# Shaping a nanobody against an ArsR family regulator

The starting design is a 120-residue nanobody (VHH), modelled against an ArsR family transcriptional regulator from Microbacteriaceae. The target sequence may represent only one domain of that protein.

Target: MAALSQRLAAIASPQRMRIIAELMTGETHVSELARRVGMSRALLYMHLTKLQEAGFIHGHLALSEDGKALKLFELSDFSITITPASIAAALPEENEQ

Starting design: DVQLVESGGGLVQPGGSLRLSCAASGDVTSDNTMGWYRQAPGKQRELVATIMGPTLTLYADSVKGRFTISRDNAKNTVYLQMNSLRPEDTAVYYCNAAIEGENGDDDNYWGQGTLVTVSS

Modelled complex:
Amino acid sequence: MAALSQRLAAIASPQRMRIIAELMTGETHVSELARRVGMSRALLYMHLTKLQEAGFIHGHLALSEDGKALKLFELSDFSITITPASIAAALPEENEQ
Amino acid sequence: DVQLVESGGGLVQPGGSLRLSCAASGDVTSDNTMGWYRQAPGKQRELVATIMGPTLTLYADSVKGRFTISRDNAKNTVYLQMNSLRPEDTAVYYCNAAIEGENGDDDNYWGQGTLVTVSS
Repeated sequence: MAALSQRLAAIASPQRMRIIAELMTGETHVSELARRVGMSRALLYMHLTKLQEAGFIHGHLALSEDGKALKLFELSDFSITITPASIAAALPEENEQ
Repeated sequence: DVQLVESGGGLVQPGGSLRLSCAASGDVTSDNTMGWYRQAPGKQRELVATIMGPTLTLYADSVKGRFTISRDNAKNTVYLQMNSLRPEDTAVYYCNAAIEGENGDDDNYWGQGTLVTVSS
């Protein structure tokens, strides 16, 4: 699971917040998502990578009614509560050993 | 102008592994989408794995966990590592490059195909 800091960094972007908001309507084809958020495909792919690595979205392949492969993305199930306590609890328990 | 050359197909026993390679030339960059499709006799061509941009990957459910797509941007080459092969993976595998065209449609470019046969 991605560290809290990585997850927060992934959503500390208005563009990635916009992508999350657009996916609230359900799974969305990557071409349609790019159109809705007003991004080139190349830029969208970079943002989707960051969101996927941080565990906010996931993708899958499906078939359209026409038999075409659809590249679909949707929100992963997540909820993050930010308080001093939750931040302290999320710090790595790593020893510098 | 885009040219795609596949290699790495062959005959393998069930449970075996193969690694397919696809060398791309022409106007394909690491920002484009590349992928592997396959077509078994009497079936429609199906998307197996795709890599969108340098690292964003998707897989068909039938191969998830067994196949891995990857990209070497310095060589402009895409690979498909196929592990735990099954007889139902037998097909001609095609490399694809999808370059965004007008109206959201992709301009698709295809290799010649490489045959993978999984049989005892």

Residues are numbered sequentially along each chain, without an antibody numbering scheme. The nanobody sits across a helical surface and the strands beside it. From CDR1, D31 rests on target A42 and T33 hydrogen-bonds to target Y45. In CDR2, M52 and L56 both pack against target Y45 and F73, with L56 also reaching L48. Binder L58 lies over target G59, H60, L61, K71 and F73, while binder T50 touches K71. The framework residue L47 covers target L61 and A69. CDR3 gathers around target R41, which meets the side chain of E100, takes a hydrogen bond from the backbone of G104 and forms a salt bridge with D106.

All structures and rankings here are computed predictions, and none has been confirmed by experiment. Each mutant is made from the best design so far, called the parent, and is compared with it. Substitutions always refer to the nanobody.

## CDR2 and CDR3 opposite the target's basic residues

The first mutant combines T50->V in CDR2 with E100->D in CDR3, and it ranks worse. Valine replaces the hydroxyl of the threonine beside target K71 with a methyl group, and aspartate shortens the acidic side chain that lay against target R41. The mutant has no reliable modelled pose, so its contacts cannot be read and neither substitution can be singled out. The starting design remains the parent.

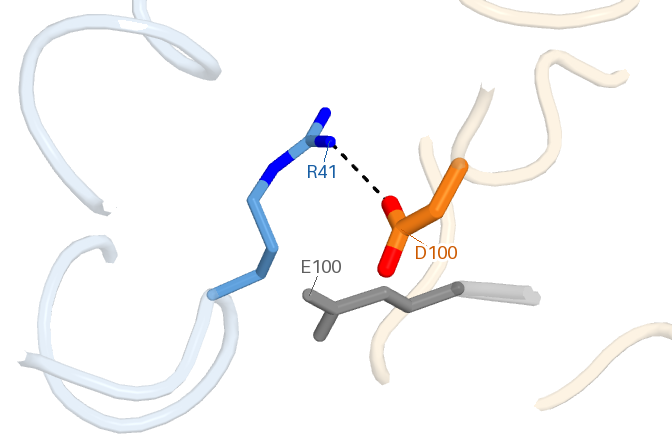
E100->D beside target R41, with the old side chain in gray, the new one in orange and target residues in blue. Each close-up shows one of several predicted models, with close polar atoms joined by dashes; the text goes by what most predictions agree on, which may be fewer bonds.

Made alone, T50->Y also ranks worse. A large aromatic ring takes the place of the small side chain that touched target K71, and again the complex cannot be placed with confidence. In this parent the ring may disturb the contact with the lysine, although there is no dependable structure to show it.

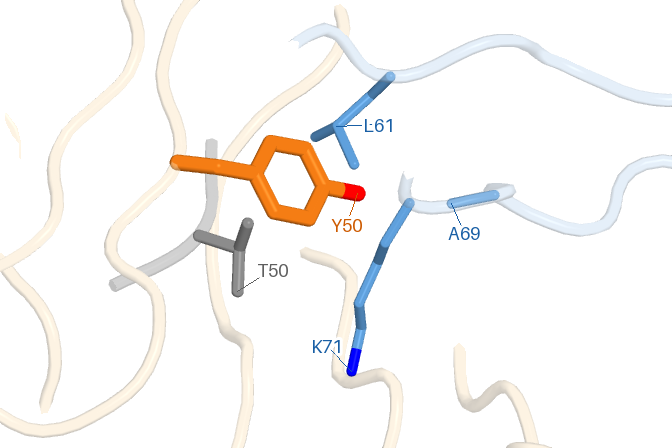
T50->Y with target L61, A69 and K71.

Pairing T55->S in CDR2 with G101->L in CDR3 gives a mutant that ranks better. Position 55 only grazes target T49, as either threonine or serine, and position 101 makes no lasting contact before or after. Leucine allows fewer backbone shapes than glycine and might steady the loop, but the contacts do not explain the gain. Both substitutions are carried forward.

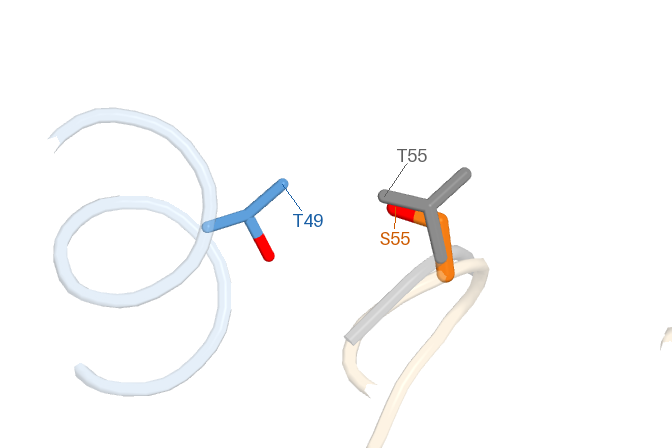
T55->S next to target T49.

The CDR3 substitution A98->E ranks better and joins the parent. Alanine has no steady contact with the target, whereas the longer, negatively charged glutamate forms a salt bridge with target K71. The likely benefit is that a lysine already lying in the interface now has an opposite charge to pair with.

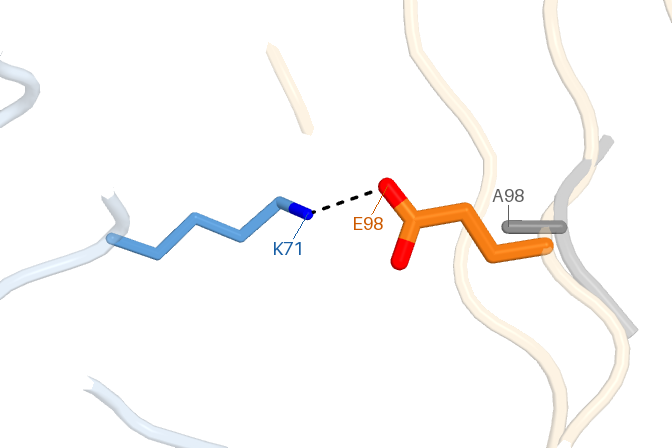
A98->E and target K71.

## Around target Y45, K71 and F73

In CDR1, T33->W ranks far worse. Tryptophan still hydrogen-bonds to target Y45 and adds packing on both Y45 and K71, but the surrounding interface shifts. Binder D31 leaves target A42, and binder T50 and M52 lose their hold on K71. New contacts appear, including hydrogen bonds from binder S55 to target E53 and from the backbone of binder T57 to target Q52, yet they do not compensate. The bulky ring seems to make room for itself at its neighbours' expense, so the parent keeps threonine.

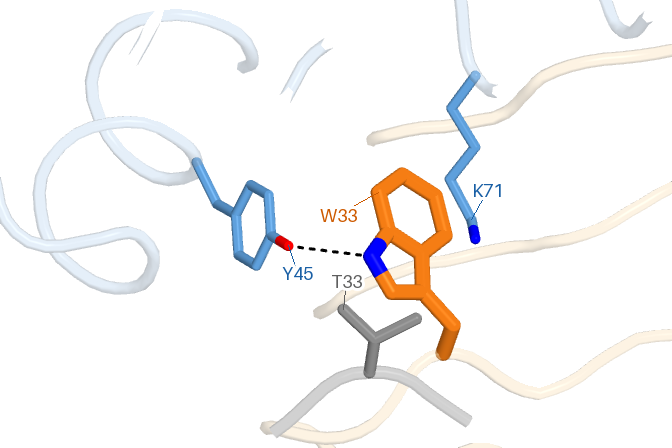
T33->W with target Y45 and K71.

The mutant carrying L58->K in CDR2 ranks far worse too. In the parent, this leucine lies across target G59, L61, K71 and F73, and with lysine there is no trustworthy pose. A positive charge is probably ill suited to that largely nonpolar surface, particularly so close to the target's own lysine.

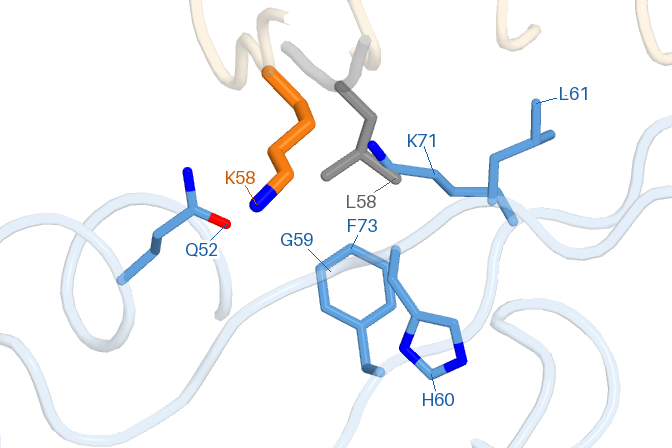
L58->K among target Q52, G59, H60, L61, K71 and F73.

With E98->Y, the design ranks far worse. Tyrosine is bulky and neutral, so it cannot reproduce the glutamate's salt bridge with target K71. The predicted placement becomes uncertain, which leaves open whether crowding adds to the loss of charge.

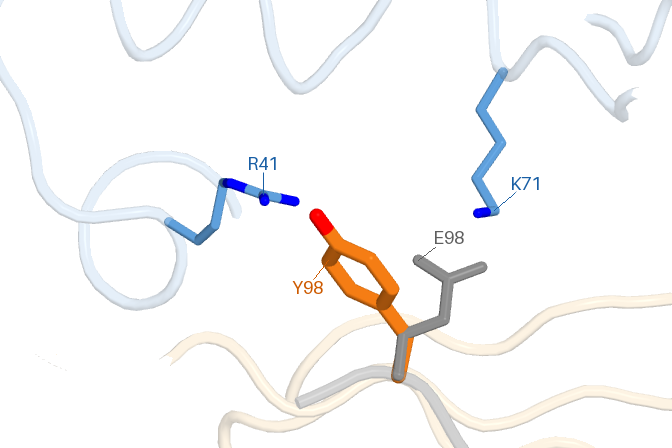
E98->Y laid onto the parent's pose, with target R41 and K71.

Back in CDR2, L56->T ranks far worse. Leucine packs between target Y45, L48 and F73, and of that packing threonine retains only F73. It does hydrogen-bond to the backbone of target Y45 and to T49. Polar groups give up bonds to water when they enter an interface, however, and these new bonds appear to be a poor exchange for the lost hydrophobic contact. The parent is unchanged.

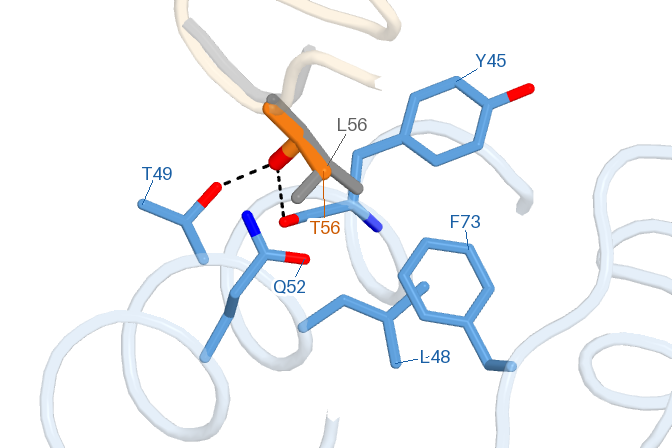
L56->T with target Y45, L48, T49, Q52 and F73.

## Along CDR2

Binder Y59->S ranks about the same as the parent. Tyrosine and serine each make only glancing contact with target L61. Removing a whole ring with so little effect suggests that this side chain contributes little to the interface. The substitution is not kept.

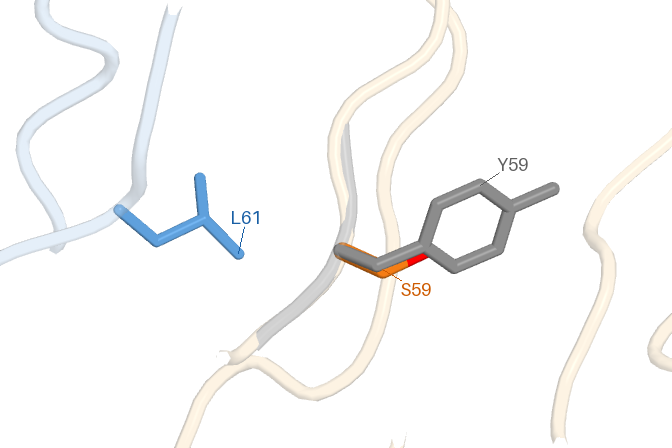
Binder Y59->S near target L61.

The conservative substitution L56->I ranks worse. Isoleucine is as large and as hydrophobic as leucine, but it branches closer to the backbone. It keeps target L48 and F73 while trading Y45 for T49. Nearby, binder L58 slips off target F73 and picks up H60, and binder E100 gains contacts with target S40 and the backbone of R41. The penalty is smaller than with threonine, which suggests that nonpolar character matters here and that leucine's shape adds something further.

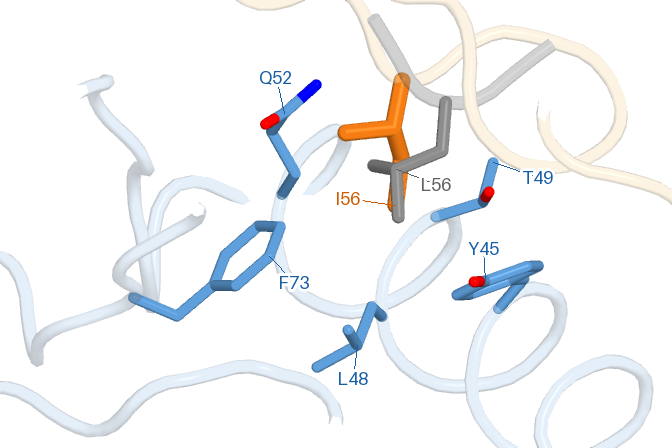
L56->I with target Y45, L48, T49, Q52 and F73.

Trimming the neighbouring side chain with S55->G yields a mutant that ranks worse. The position still just brushes target T49, and binder P54 even gains packing on target Y45, so the contacts offer no clear cause. One possibility is that glycine loosens the loop next to L56. Serine stays.

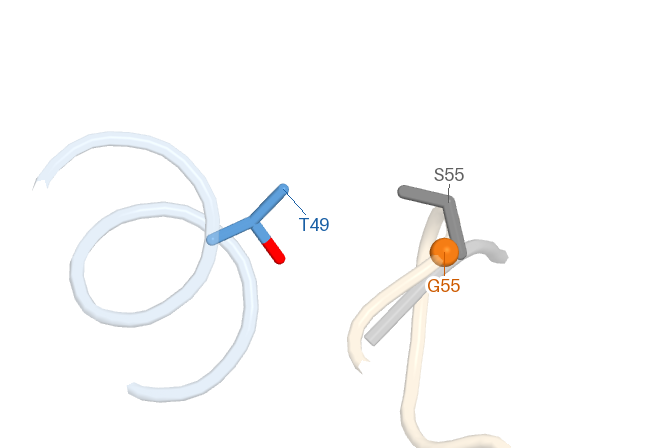
S55->G next to target T49.

T50->Y is now made on the parent that carries S55, E98 and L101, and it ranks better. Threonine touched target K71, but the tyrosine ring lies on target L61 and A69 instead. Framework L47 also extends its packing to target A62 and L63, broadening the nonpolar contact with the strands. This mutant becomes the parent.

The same substitution ranked worse in the starting design, so its effect depends on the rest of the nanobody. Perhaps E98, by holding target K71, frees position 50 for another role, though the changes at 55 and 101 could also be involved.

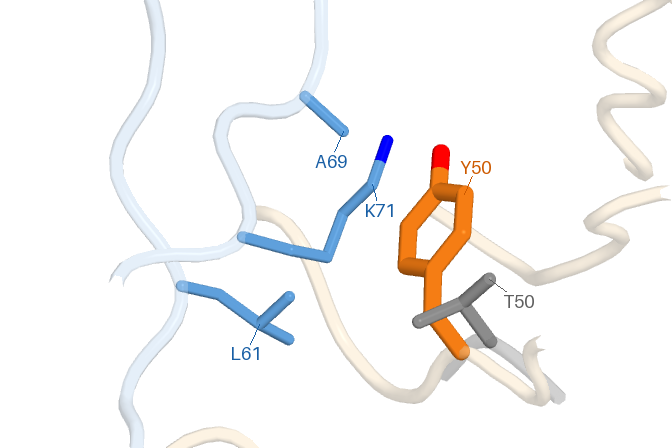
T50->Y in the later parent, with target L61, A69 and K71.

L56->S ranks far worse and is discarded. Serine is too short and polar to fill the space that leucine occupies among target Y45, L48 and F73, and no dependable pose emerges. Taken with threonine and isoleucine, it points to a site that needs a sizeable hydrophobic side chain, with leucine the best fit of those tried.

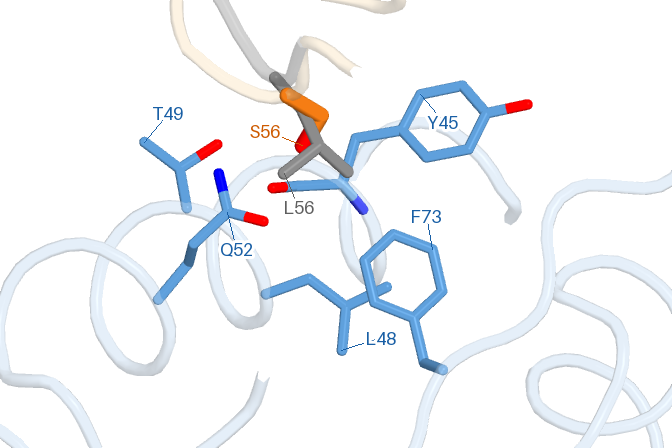
L56->S laid onto the parent's pose, with target Y45, L48, T49, Q52 and F73.

## The acidic side of CDR3 and its CDR2 neighbours

D105->Q in CDR3 ranks level with the parent and is not adopted. Both side chains sit at the very fringe of target R41. Although the aspartate is near a positive residue, it forms no salt bridge, which probably explains why its charge is dispensable.

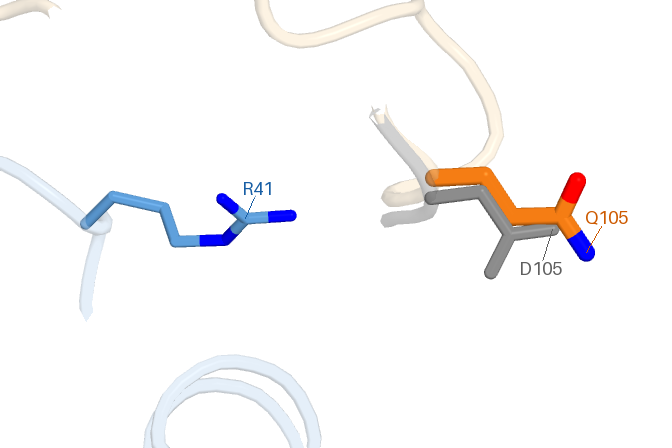
D105->Q near target R41.

The double mutant with L58->Q in CDR2 and D106->K in CDR3 ranks far worse. Glutamine stays on target G59 and L61 but gives up K71 and F73. Lysine at 106 breaks the salt bridge with target R41 and brings a positive charge close to target K71. The disturbance spreads: binder T33 loses its hydrogen bond to target Y45 and touches K71, while binder L47 comes away from target A62 and A69. Weaker packing and charge repulsion are both plausible causes, and this mutant cannot separate them.

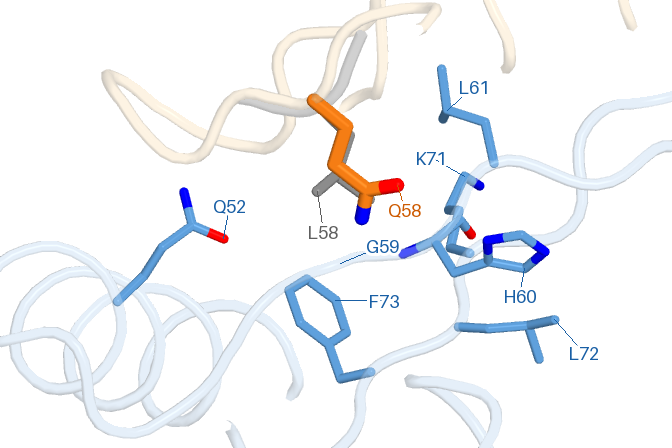
L58->Q among target Q52, G59, H60, L61, K71, L72 and F73.

Restoring the original residue with S55->T leaves the ranking essentially unchanged. Threonine now hydrogen-bonds to target T49, which serine only skims, but the bond brings no evident benefit and the parent keeps serine. This hints that G101->L mattered more in the earlier pair, although that substitution is never tested alone and the parent has changed since.

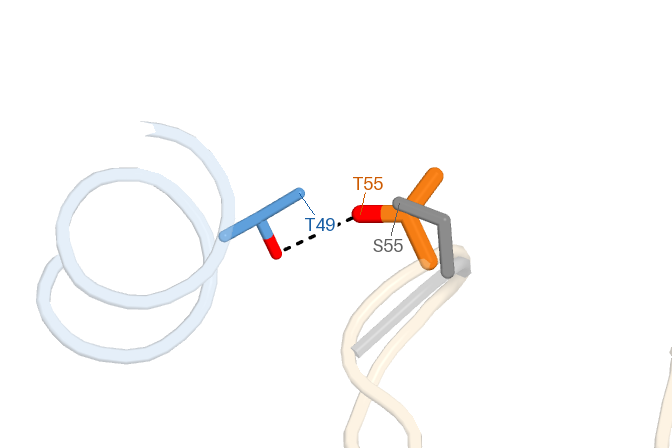
S55->T next to target T49.

Together, E98->Q and D106->M rank far worse. Glutamine keeps roughly the shape of glutamate without its charge, and methionine replaces an acid with a nonpolar chain. Neither can form the parent's salt bridges, to target K71 and R41 respectively, and the pose is no longer well defined. The result fits a need for negative charge in CDR3, without showing how much each position contributes.

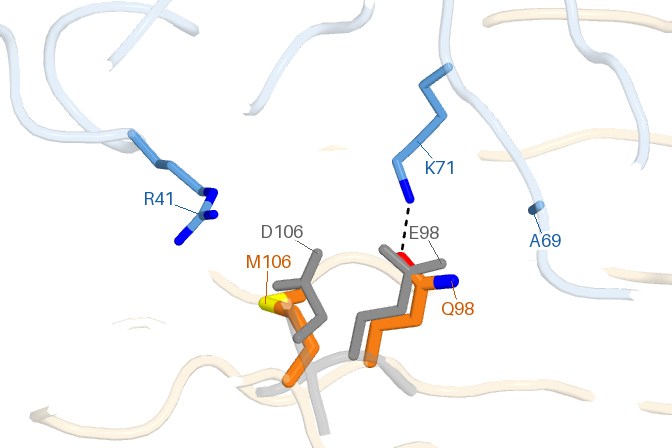
E98->Q and D106->M with target R41, A69 and K71.

A mutant combining Y50->T with E100->D ranks worse. Threonine returns to target K71, abandoning L61 and A69, and binder L47 loses target A62 and L63. Aspartate at 100 preserves both the packing and the salt bridge that glutamate makes with target R41 in this parent. The visible losses therefore lie around position 50, in keeping with the earlier gain from tyrosine, but a cost from the shorter acid cannot be excluded. Neither substitution is kept.

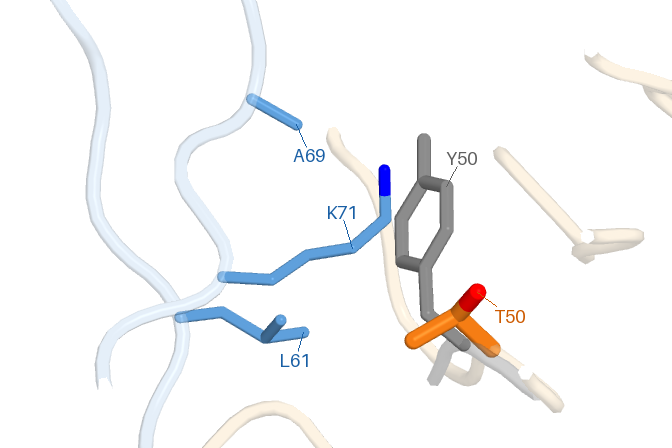
Y50->T with target L61, A69 and K71.

Reverting with E98->A ranks far worse. The salt bridge with target K71 disappears, and alanine makes no steady contact in its place. Framework R45 gains packing on target G67, which does not offset the loss. Because this substitution is made alone, it strongly supports the importance of the charge pair, possibly all the more so now that position 50 no longer touches the lysine.

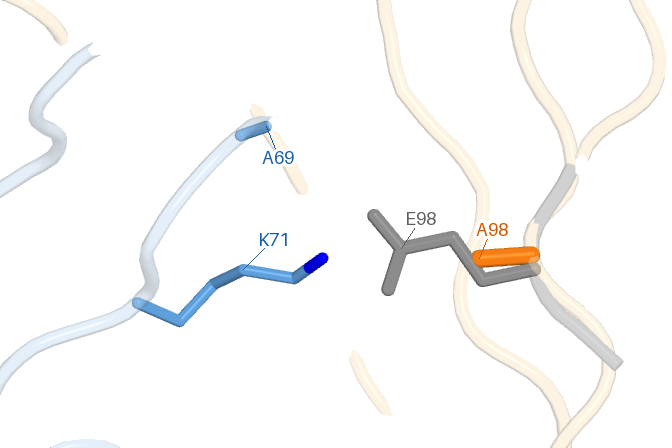
E98->A with target A69 and K71.

## The final design and its interface

The best design overall is the mutant that gained tyrosine at position 50 on the later parent. It carries T50->Y, T55->S, A98->E and G101->L, ranks far better than the starting design and has a confidently predicted interface.

Final design: DVQLVESGGGLVQPGGSLRLSCAASGDVTSDNTMGWYRQAPGKQRELVAYIMGPSLTLYADSVKGRFTISRDNAKNTVYLQMNSLRPEDTAVYYCNAEIELENGDDDNYWGQGTLVTVSS

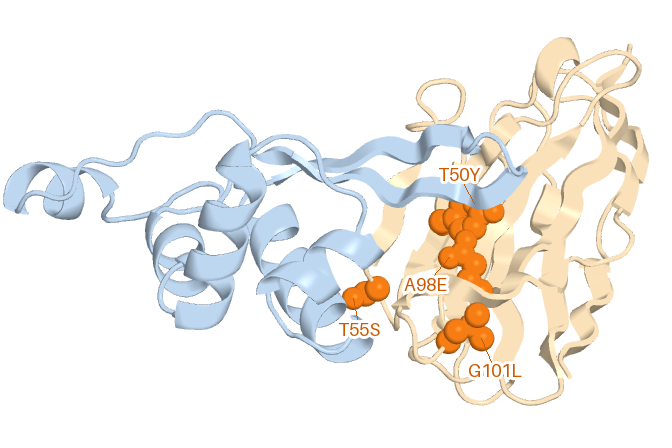
The whole final complex, with the target in pale blue, the nanobody in pale orange and the side chains that differ from the start as orange spheres.

The predictions favor a binder with a hydrophobic centre and acidic partners for the target's basic residues. At the centre, binder M52, L56 and L58 cover the surface around target Y45, L48, L61 and F73, and leucine is preferred over every alternative tried at 56 and 58. Binder L47 and Y50 extend the packing across target L61 to L63 and A69, with framework R45 reaching target L63 and the backbone of G67. Tyrosine at 50 is favored only in the background that includes S55, E98 and L101.

Target K71 calls for a negative charge, supplied by binder E98. Target R41 is met by binder E100, D106 and the backbone of G104, although the two acids are changed only alongside other substitutions and their individual worth is less certain. Binder T33 provides a compact hydrogen-bonding partner for target Y45, while positions 59 and 105 tolerate the changes tried and position 55 accepts serine or threonine.

The predictions disfavor polar or charged side chains at 56 and 58, a bulky ring at 33, glycine at 55, positive charge near target K71 and any loss of the acid at 98. On this surface, extra hydrogen bonds do not appear to repay the loss of well-fitted hydrophobic packing.